# Fitting a nanobody to a HigA2-like helix-turn-helix protein

A surface that mixes hydrophobic side chains, charged groups and exposed backbone poses a chemical problem: a binder must cover the nonpolar parts without stranding polar groups away from water. The target here, a HigA2-like helix-turn-helix domain-containing protein, presents such a surface to a nanobody.

Target sequence: MSDEIYGSVWDALADTEQEAANLKARSALLFEIRKAVQGWGLSQEGAAKRLGLTRPRTNDLLRGKLAKFSLDALVNIAAAARLEIEIRVKDAA

Starting nanobody: QVQLVESGGGLVQPGGSLRLSCVASGFIDDLSLFNWFRQAPGKEREFVAGVLVLKSKTYYADSVKGRFTVSRDDAKNTVYLQMNSLKPEDTGVYYCKRVDSLVKQELWGQGTQVTVSS

A model of the two together, with the target as the first chain:
């Protein structure tokens, strides 16, 4: 255990399958939101104004501070970024 | 583009201390795992210590536990390895590795030499 190399963040982060699933969903949304915002080429202040967020909140978003964003918050931010979300659910193997 | 640069290596006598730095050029996000590895001449690269950013959870190889400490300074995008009570068997090139599941990236630094010799 103490000499084990973690192969992914998920192996080190999640205490449960439920926590892992939640983190993965939030991570996927955060990734797409950051990509869209970075593609705008705006300052942080400009991005914050377009997203309807404070500058500190936008900074947290762009720095990938996942712990500060619920799934609900990320869905709302995605909408503010004019992203359309499609959800696909499959049975776990 | 994210790069990792290690520094702080050097020559030290047994029982001495060194602090290694690993500076990331981009922001350290919550889905980063930073690992320190080392490689002695003629040996395989081995895990030394690591930190998971989101929960600030640290992990250590048994051979360094109690002597080495990982820490972070997020304002400087830097991960540290404090090495105390150094032994000749700690000699090697120390590498910083970032595994990041947010941007799906795995990066290695160039390494920094640590030599512990009487």
């Amino acid at each position: 255990m103490s000499d084990e190399i973690y192969g992914s963040v998920w192996d080190a982060l999640a205490d449960t399958e439920q926590e892992a699933a939640n983190l993965k969903a939030r991570s996927a949304l955060l990734f797409e939101i950051r990509k869209a915002v970075q593609g705008w080429g705006l300052s942080q202040e400009g991005a914050a104004k377009r997203l309807g967020l404070t500058r500190p909140r936008t900074n947290d978003l762009l720095r990938g501070k996942l712990a500060k964003f619920s799934l609900d918050a990320l869905v709302n931010i995605a909408a503010a970024a004019r992203l359309e979300i499609e959800i696909r659910v499959k049975d776990a193997a | 583009q994210v790069q990792l640069v290690e520094s702080g290596g050097g020559l030290v006598q047994p029982g001495g201390s060194l602090r290694l730095s690993c500076v990331a050029s981009g922001f350290i996000d919550d889905l980063s795992l930073f690992n320190w590895f080392r490689q002695a001449p003629g040996k395989e690269r081995e895990f030394v210590a690591g930190v998971l950013v989101l929960k600030s959870k640290t992990y250590y190889a048994d051979s360094v536990k109690g002597r080495f400490t990982v820490s972070r300074d997020d304002a400087k995008n830097t991960v540290y390895l404090q090495m105390n009570s150094l032994k000749p068997e700690d000699t090697g090139v120390y590498y910083c590795k970032r595994v990041d599941s947010l941007v799906k990236q795995e990066l290695w630094g160039q390494g920094t030499q640590v030599t512990v010799s009487s």

All structures and outcomes here are computed, and none has been confirmed by experiment. Residues are numbered sequentially along each chain, not by an antibody scheme.

Initially, the nanobody's first binding loop, CDR1, lies along target Arg63 to Ala67. CDR2 meets the region around target Leu13, and CDR3 reaches target Val9, Trp10 and the helix bearing Phe31. Every substitution is made in the binder, starting from the best design so far, called the template.

## Asp29→Asn and Val99→Ile

Asp29 in CDR1 rests against target Gly64, while Val99 in CDR3 grazes target Val9. The binder bearing both substitutions is predicted to engage the target more tightly than the starting design does, and becomes the template.

Asn29 stays on Gly64, and Ile99 brushes target Tyr6. Elsewhere, some contacts with target Trp10 and Leu13 disappear, so the contacts do not explain the gain.

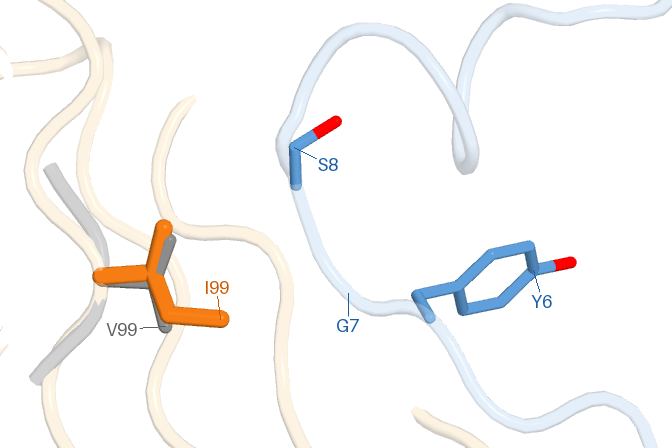
Val99→Ile near target Tyr6, Gly7 and Ser8, with the old side chain gray, the new one orange and target residues blue. These views use one predicted model apiece and draw its polar contacts as dashes; some don't hold up in repeat predictions, and the text doesn't count them.

## Asp30→Gly and Val103→Tyr

Asp30 in CDR1 pairs its backbone with that of target Gly64, lies against Lys65 and Leu66, and hydrogen-bonds to the backbone of Leu66 and Ala67. Val103 in CDR3 touches target Phe31. Under these substitutions, predicted affinity drops sharply.

No reliable bound arrangement emerges, so the new contacts are unknown. Glycine has no side chain to accept hydrogen bonds and may loosen the loop, while tyrosine may crowd Phe31.

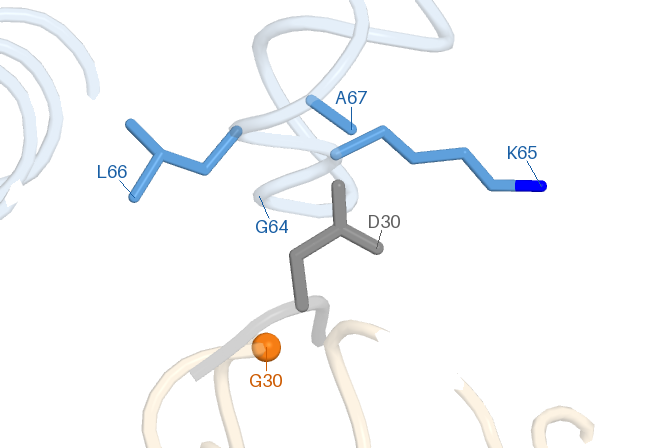
Asp30→Gly beside target Gly64, Lys65, Leu66 and Ala67.

## Asp30→Gln and Ile99→Phe

Asp30 bonds to the target backbone where a loop enters a helix, and Ile99 lightly touches target Tyr6. Set against the template, this variant is predicted to be far worse.

Its placement is uncertain. Glutamine is neutral and longer than aspartate, so it may miss the backbone amides, although the bulky phenylalanine could also be responsible.

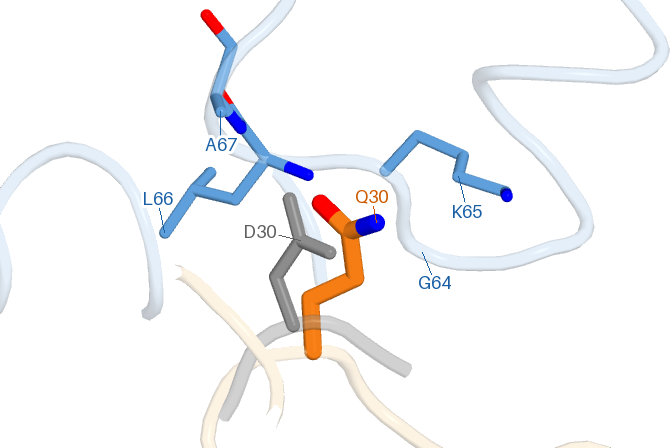
Asp30→Gln, superposed on the template's pose, beside target Gly64 to Ala67.

## Phe27→Tyr and Asp30→Ser

Phe27 in CDR1 leans on target Arg63, next to the stretch held by binder Asp30. The binder bearing tyrosine and serine is expected to engage the target much less tightly than the template does.

The complex cannot be modelled with confidence. Serine can form hydrogen bonds but may lack the necessary reach and charge, and the effect of the tyrosine hydroxyl cannot be separated out.

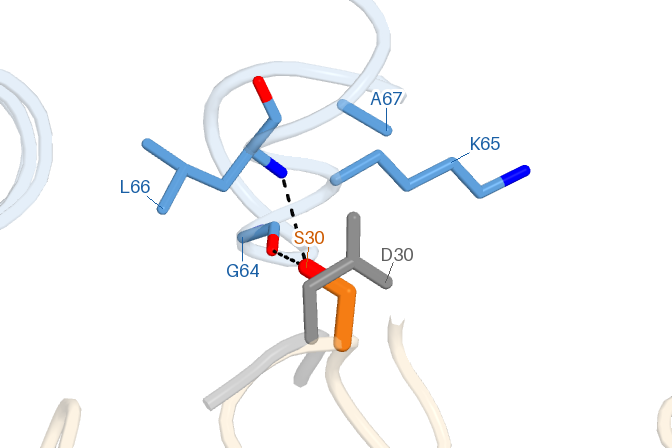
Asp30→Ser with target Gly64 to Ala67.

## Asp30→Glu and Tyr59→Arg

Asp30 bonds to target Leu66 and Ala67, and Tyr59 in CDR2 sits against target Tyr6. Under this pair, computed affinity goes down.

There is no dependable structure to inspect. Glutamate keeps the negative charge, but its extra methylene may push the carboxylate out of register. The contribution of arginine cannot be read from this variant.

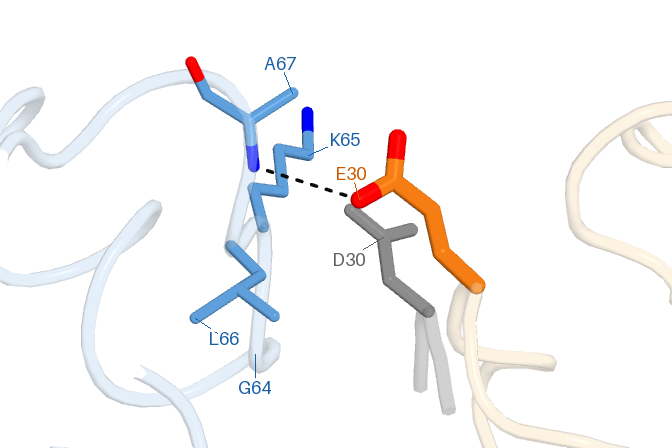
Asp30→Glu next to target Gly64 to Ala67.

## Leu31→Met and Leu102→Ala

Leu31 in CDR1 contacts target Ser27 and Leu66, while Leu102 in CDR3 covers target Leu30, Phe31 and Arg34. Relative to the template, the prediction is far worse.

The binding geometry is unresolved. Alanine probably leaves a hydrophobic helix face uncovered, and flexible methionine may fill its space less well than branched leucine.

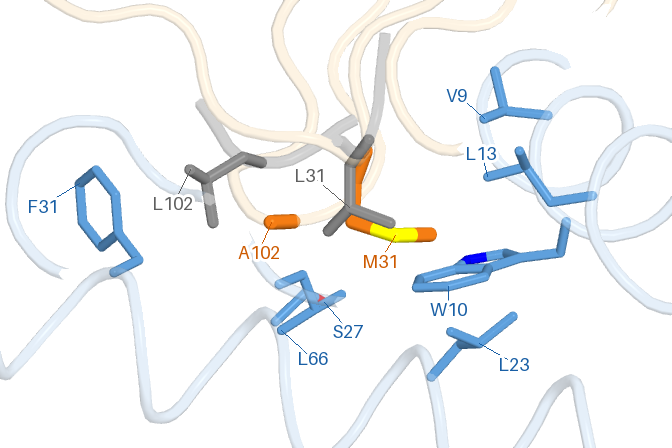
Leu31→Met and Leu102→Ala among target residues including Trp10, Ser27, Phe31 and Leu66.

## Asn29→Leu and Asp30→Thr

Both of these CDR1 neighbors contact target Gly64, and Asp30 also reaches the backbone beyond it. The binder bearing leucine and threonine is predicted to hold the target far less tightly than the template does.

Its contacts cannot be assigned reliably. Threonine is probably a poor stand-in for a carboxylate, and leucine removes a polar group beside the target's loop.

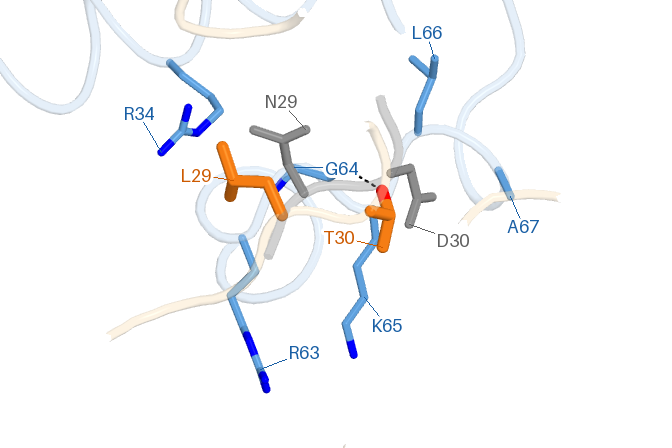
Asn29→Leu and Asp30→Thr near target Arg34 and Arg63 to Ala67.

## Phe27→Leu and Ile28→Gly

In CDR1, Phe27 lies against target Arg63, which Ile28 only skims. Under these substitutions, modelled affinity falls.

The binder's position is left in doubt. An aromatic ring offers arginine a flat face that leucine lacks, and glycine may make the loop more mobile. Either could account for the loss.

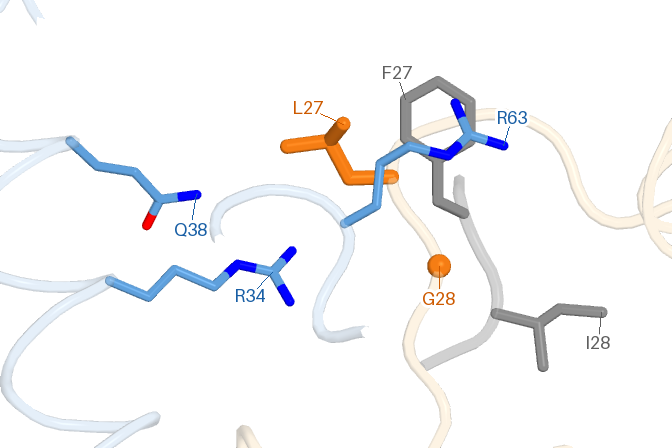
Phe27→Leu and Ile28→Gly with target Arg34, Gln38 and Arg63.

## Asn29→Ile and Ile99→Leu

Asn29 rests on target Gly64, and Ile99 has marginal contact with target Tyr6. Compared with the template, this variant is computed to be far worse.

No trustworthy complex results, and the modest original contacts do not explain so large a loss. Loop shape may depend on a polar residue at position 29 or a β-branched one at 99.

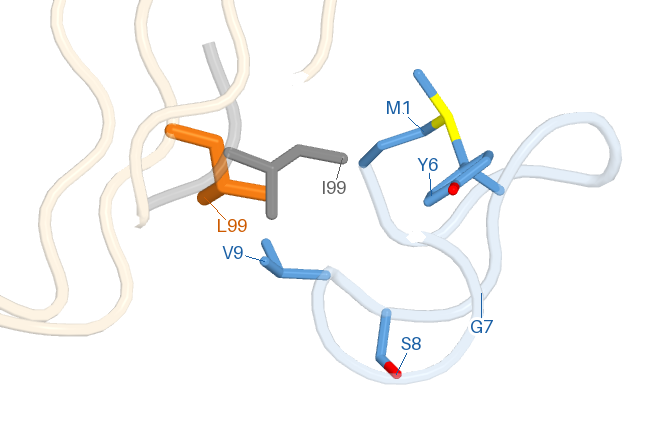
Ile99→Leu near target Met1 and Tyr6 to Val9.

## Leu31→Lys and Leu54→Phe

Leu31 meets target Ser27 and Leu66, and Leu54 in CDR2 meets target Leu23 and Ala67. The binder bearing lysine and phenylalanine is expected to engage the target much more weakly than the template does.

How it would sit is unclear. Lysine probably brings a charge into largely nonpolar surroundings, and phenylalanine may be too large for the space.

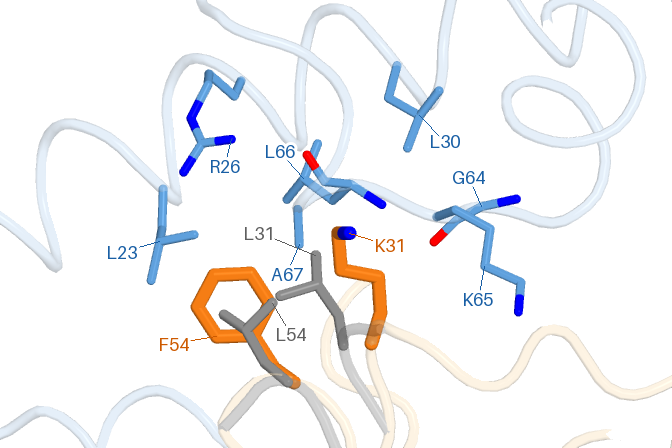
Leu31→Lys and Leu54→Phe, superposed on the template's pose, near target Leu23, Leu30, Leu66 and Ala67.

## Lys57→Arg and Leu102→Trp

Lys57 in CDR2 grazes target Tyr6 and Ala12, while Leu102 fits against target Leu30, Phe31 and Arg34. Under this pair, predicted affinity falls steeply.

The modelled contacts are too uncertain to interpret. Arginine preserves the charge at a peripheral position, so tryptophan is the likelier cause: although hydrophobic, its rigid indole may not fit where leucine does.

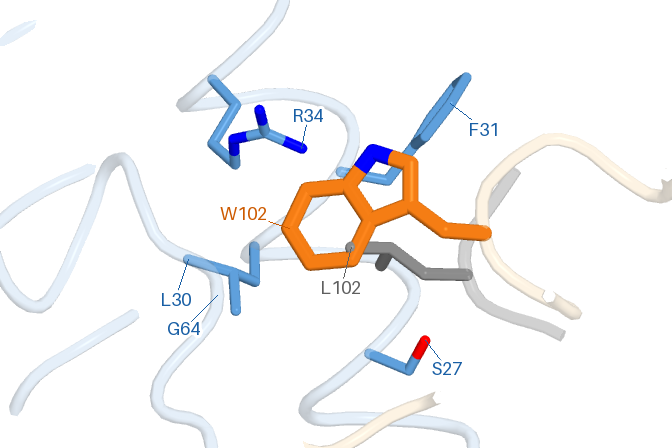
Leu102→Trp against target Ser27, Leu30, Phe31 and Arg34.

## Leu31→Ile and Tyr59→Ile

Leu31 touches target Ser27 and Leu66, and Tyr59 adjoins target Tyr6. With the template as reference, the predicted result is far worse.

No convincing binding mode is found. Isoleucine matches leucine in size but branches nearer the backbone, which may spoil the fit at position 31. At 59, it may lack tyrosine's reach.

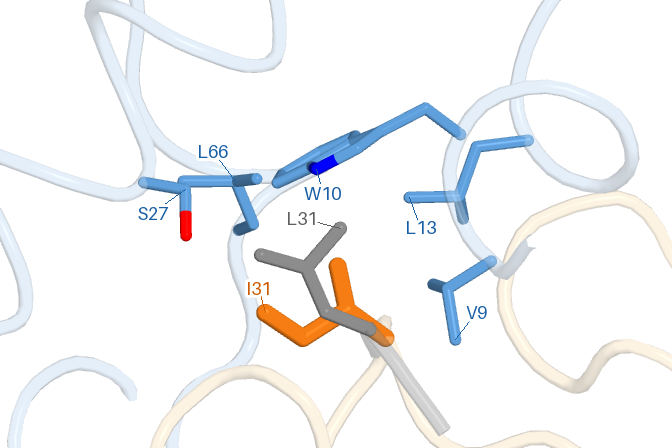
Leu31→Ile among target Val9, Trp10, Leu13, Ser27 and Leu66.

## Asp30→Thr and Leu33→Asp

Asp30 bonds to the backbone of target Leu66 and Ala67, while Leu33, also in CDR1, just reaches target Val9. The binder bearing these substitutions is predicted to engage the target far less tightly than the template does.

Its orientation is uncertain. The loop keeps its net charge, but the carboxylate probably moves from backbone amides that satisfy it to nonpolar surface that cannot.

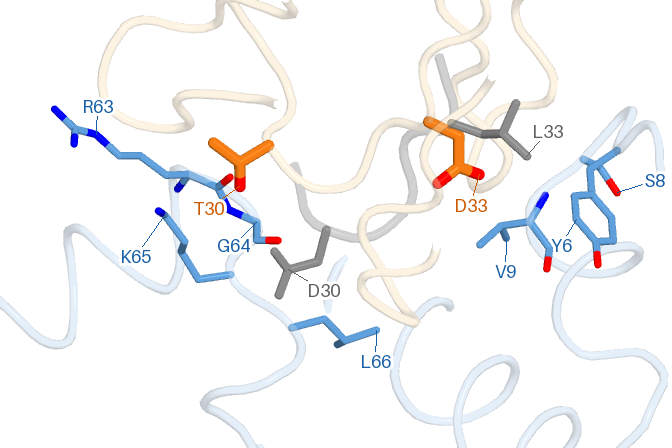
Asp30→Thr and Leu33→Asp, superposed on the template's pose, near target Tyr6, Val9, Gly64 and Leu66.

## Leu52→Ile and Tyr59→Arg

In CDR2, Leu52 contacts target Val9 and Ala12, and Tyr59 contacts target Tyr6. Under these substitutions, predicted affinity goes up, and the variant becomes the template.

Ile52 lies on target Ala12 and Leu13. Arg59 forms a salt bridge with target Asp3 while resting along Ile5 and Tyr6. Binder Leu31 and Leu33 also gain contact with target Leu13, and Leu33 with Asp3. Both charge pairing and fuller hydrophobic coverage may contribute. Because arginine is accommodated here, the earlier loss with Asp30→Glu and Tyr59→Arg more likely stems from glutamate.

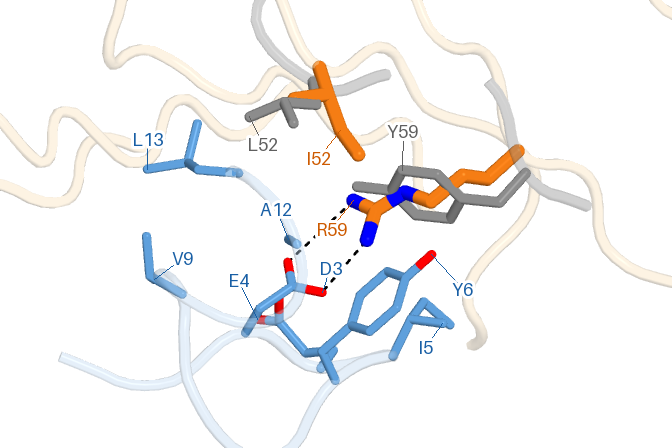
Leu52→Ile and Tyr59→Arg with target Asp3, Ile5, Tyr6, Ala12 and Leu13.

## Arg59→Lys and Glu106→Leu

Arg59 pairs with target Asp3 and lies along Ile5 and Tyr6, while Glu106 in CDR3 touches target Met1. Against the new template, this variant is predicted to be worse.

Lys59 makes no salt bridge and only brushes Ile5 and Tyr6, and Leu106 finds no consistent partner. Binder Asp30, Leu33 and Phe37 also lose some packing. Positive charge alone seems insufficient at position 59, perhaps because lysine lacks arginine's broad guanidinium group, though losing the Met1 contact may matter too.

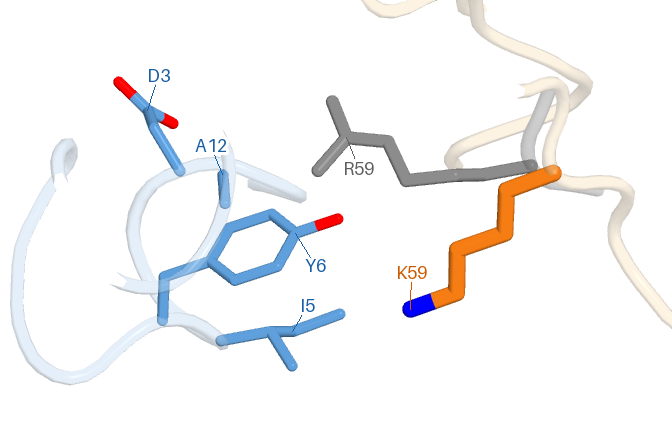
Arg59→Lys near target Asp3, Ile5, Tyr6 and Ala12.

## Ile28→Asp and Ile52→Val

Ile28 skims target Arg63, and Ile52 covers target Ala12 and Leu13. The binder bearing aspartate and valine is expected to engage the target less tightly than the template does.

Asp28 approaches target Arg63 and Lys65 without forming a salt bridge, and Val52 keeps the same partners. Binder Leu31 loses target Ser27, but Leu54 gains target Ala67, and Lys57 gains bonds to target Ala12 and Asp15. These contacts do not readily explain the decline, which may reflect reduced hydrophobic bulk at either position.

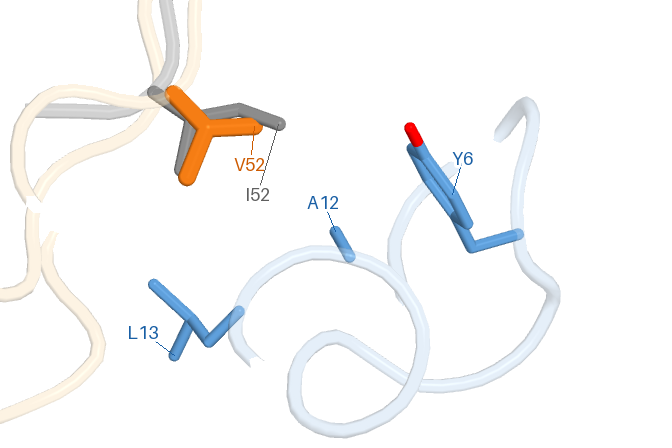
Ile52→Val beside target Tyr6, Ala12 and Leu13.

## Ile52→Tyr and Leu102→Glu

Ile52 sits on target Ala12 and Leu13, and Leu102 on target Leu30, Phe31 and Arg34. Under this pair, computed affinity drops greatly.

No well-defined complex is obtained. Although Arg34 offers a countercharge, placing glutamate against leucine and phenylalanine is probably costly. Tyrosine may also overfill position 52.

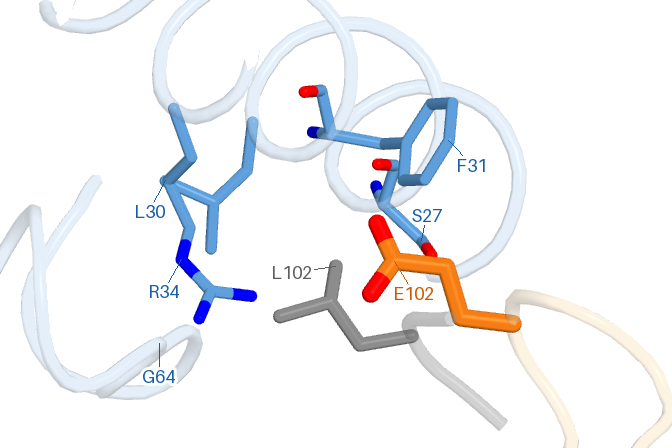
Leu102→Glu with target Ser27, Leu30, Phe31 and Arg34.

## Leu33→Ile and Ser101→Ala

Leu33 now touches target Asp3, Val9 and Leu13, and Ser101 in CDR3 touches target Val9. Set against the template, this variant is predicted to be far better, and both substitutions are kept.

Ile33 confines its packing to Leu13, and Ala101 contacts both Val9 and target Trp10. Binder Ile99 also gains Val9, while Arg59 loses target Tyr6. Removing a hydroxyl beside nonpolar residues may ease burial, and β-branching may steady CDR1, but neither effect is isolated.

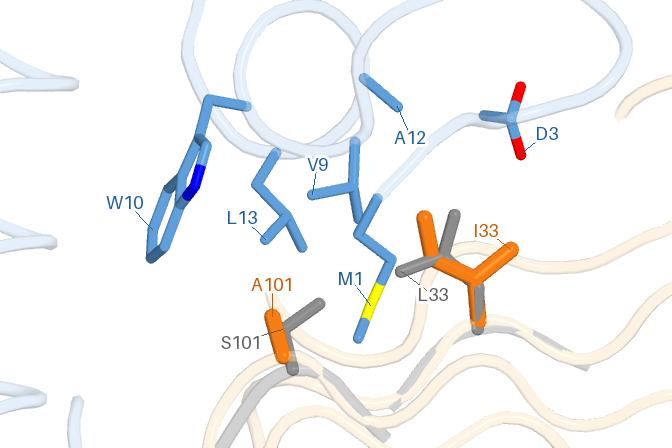
Leu33→Ile and Ser101→Ala near target Asp3, Val9, Trp10 and Leu13.

## The resulting design

The best design overall carries Asp29→Asn, Leu33→Ile, Leu52→Ile, Tyr59→Arg, Val99→Ile and Ser101→Ala. Its interface is modelled with confidence, and it is predicted to bind far better than the starting nanobody.

Final sequence: QVQLVESGGGLVQPGGSLRLSCVASGFINDLSIFNWFRQAPGKEREFVAGVIVLKSKTRYADSVKGRFTVSRDDAKNTVYLQMNSLKPEDTGVYYCKRIDALVKQELWGQGTQVTVSS

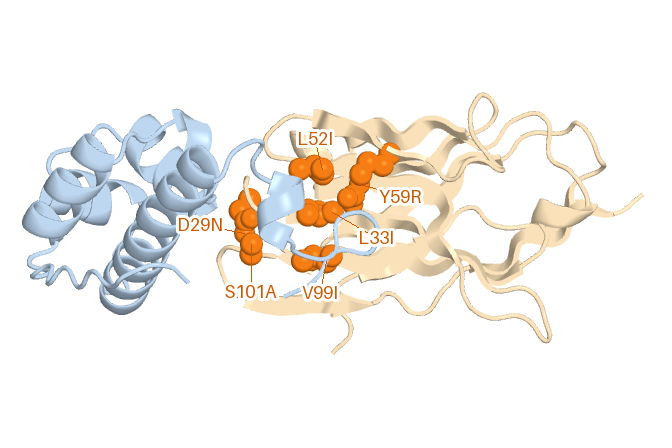
The final complex, with the target pale blue, the binder pale orange and side chains that differ from the start as orange spheres.

## What this target asks of a binder

Because the substitutions come in pairs, preferences at single positions are inferences. The predictions most consistently favor aspartate at binder position 30, where a short carboxylate can meet the backbone of target Leu66 and Ala67. Every variant that replaces it fares worse.

They also favor closely fitted aliphatic side chains: Leu31 against target Ser27 and Leu66, Leu102 against target Leu30 and Phe31, Ile33 and Ile52 around target Leu13, and Ile99 and the small Ala101 at target Val9. Around these, basic residues meet the target's acids. Arg59 pairs with target Asp3, while the unaltered Lys97 pairs with target Glu4, and Lys55 with target Asp15 and Glu19.

The predictions disfavor charge at binder positions 31, 33 and 102, aromatic bulk at 52, 54, 99 and 102, truncation of Leu102, and hydrophobic residues at 29. Even exchanges between leucine and isoleucine accompany large changes in both directions, so side-chain shape appears to matter alongside hydrophobicity.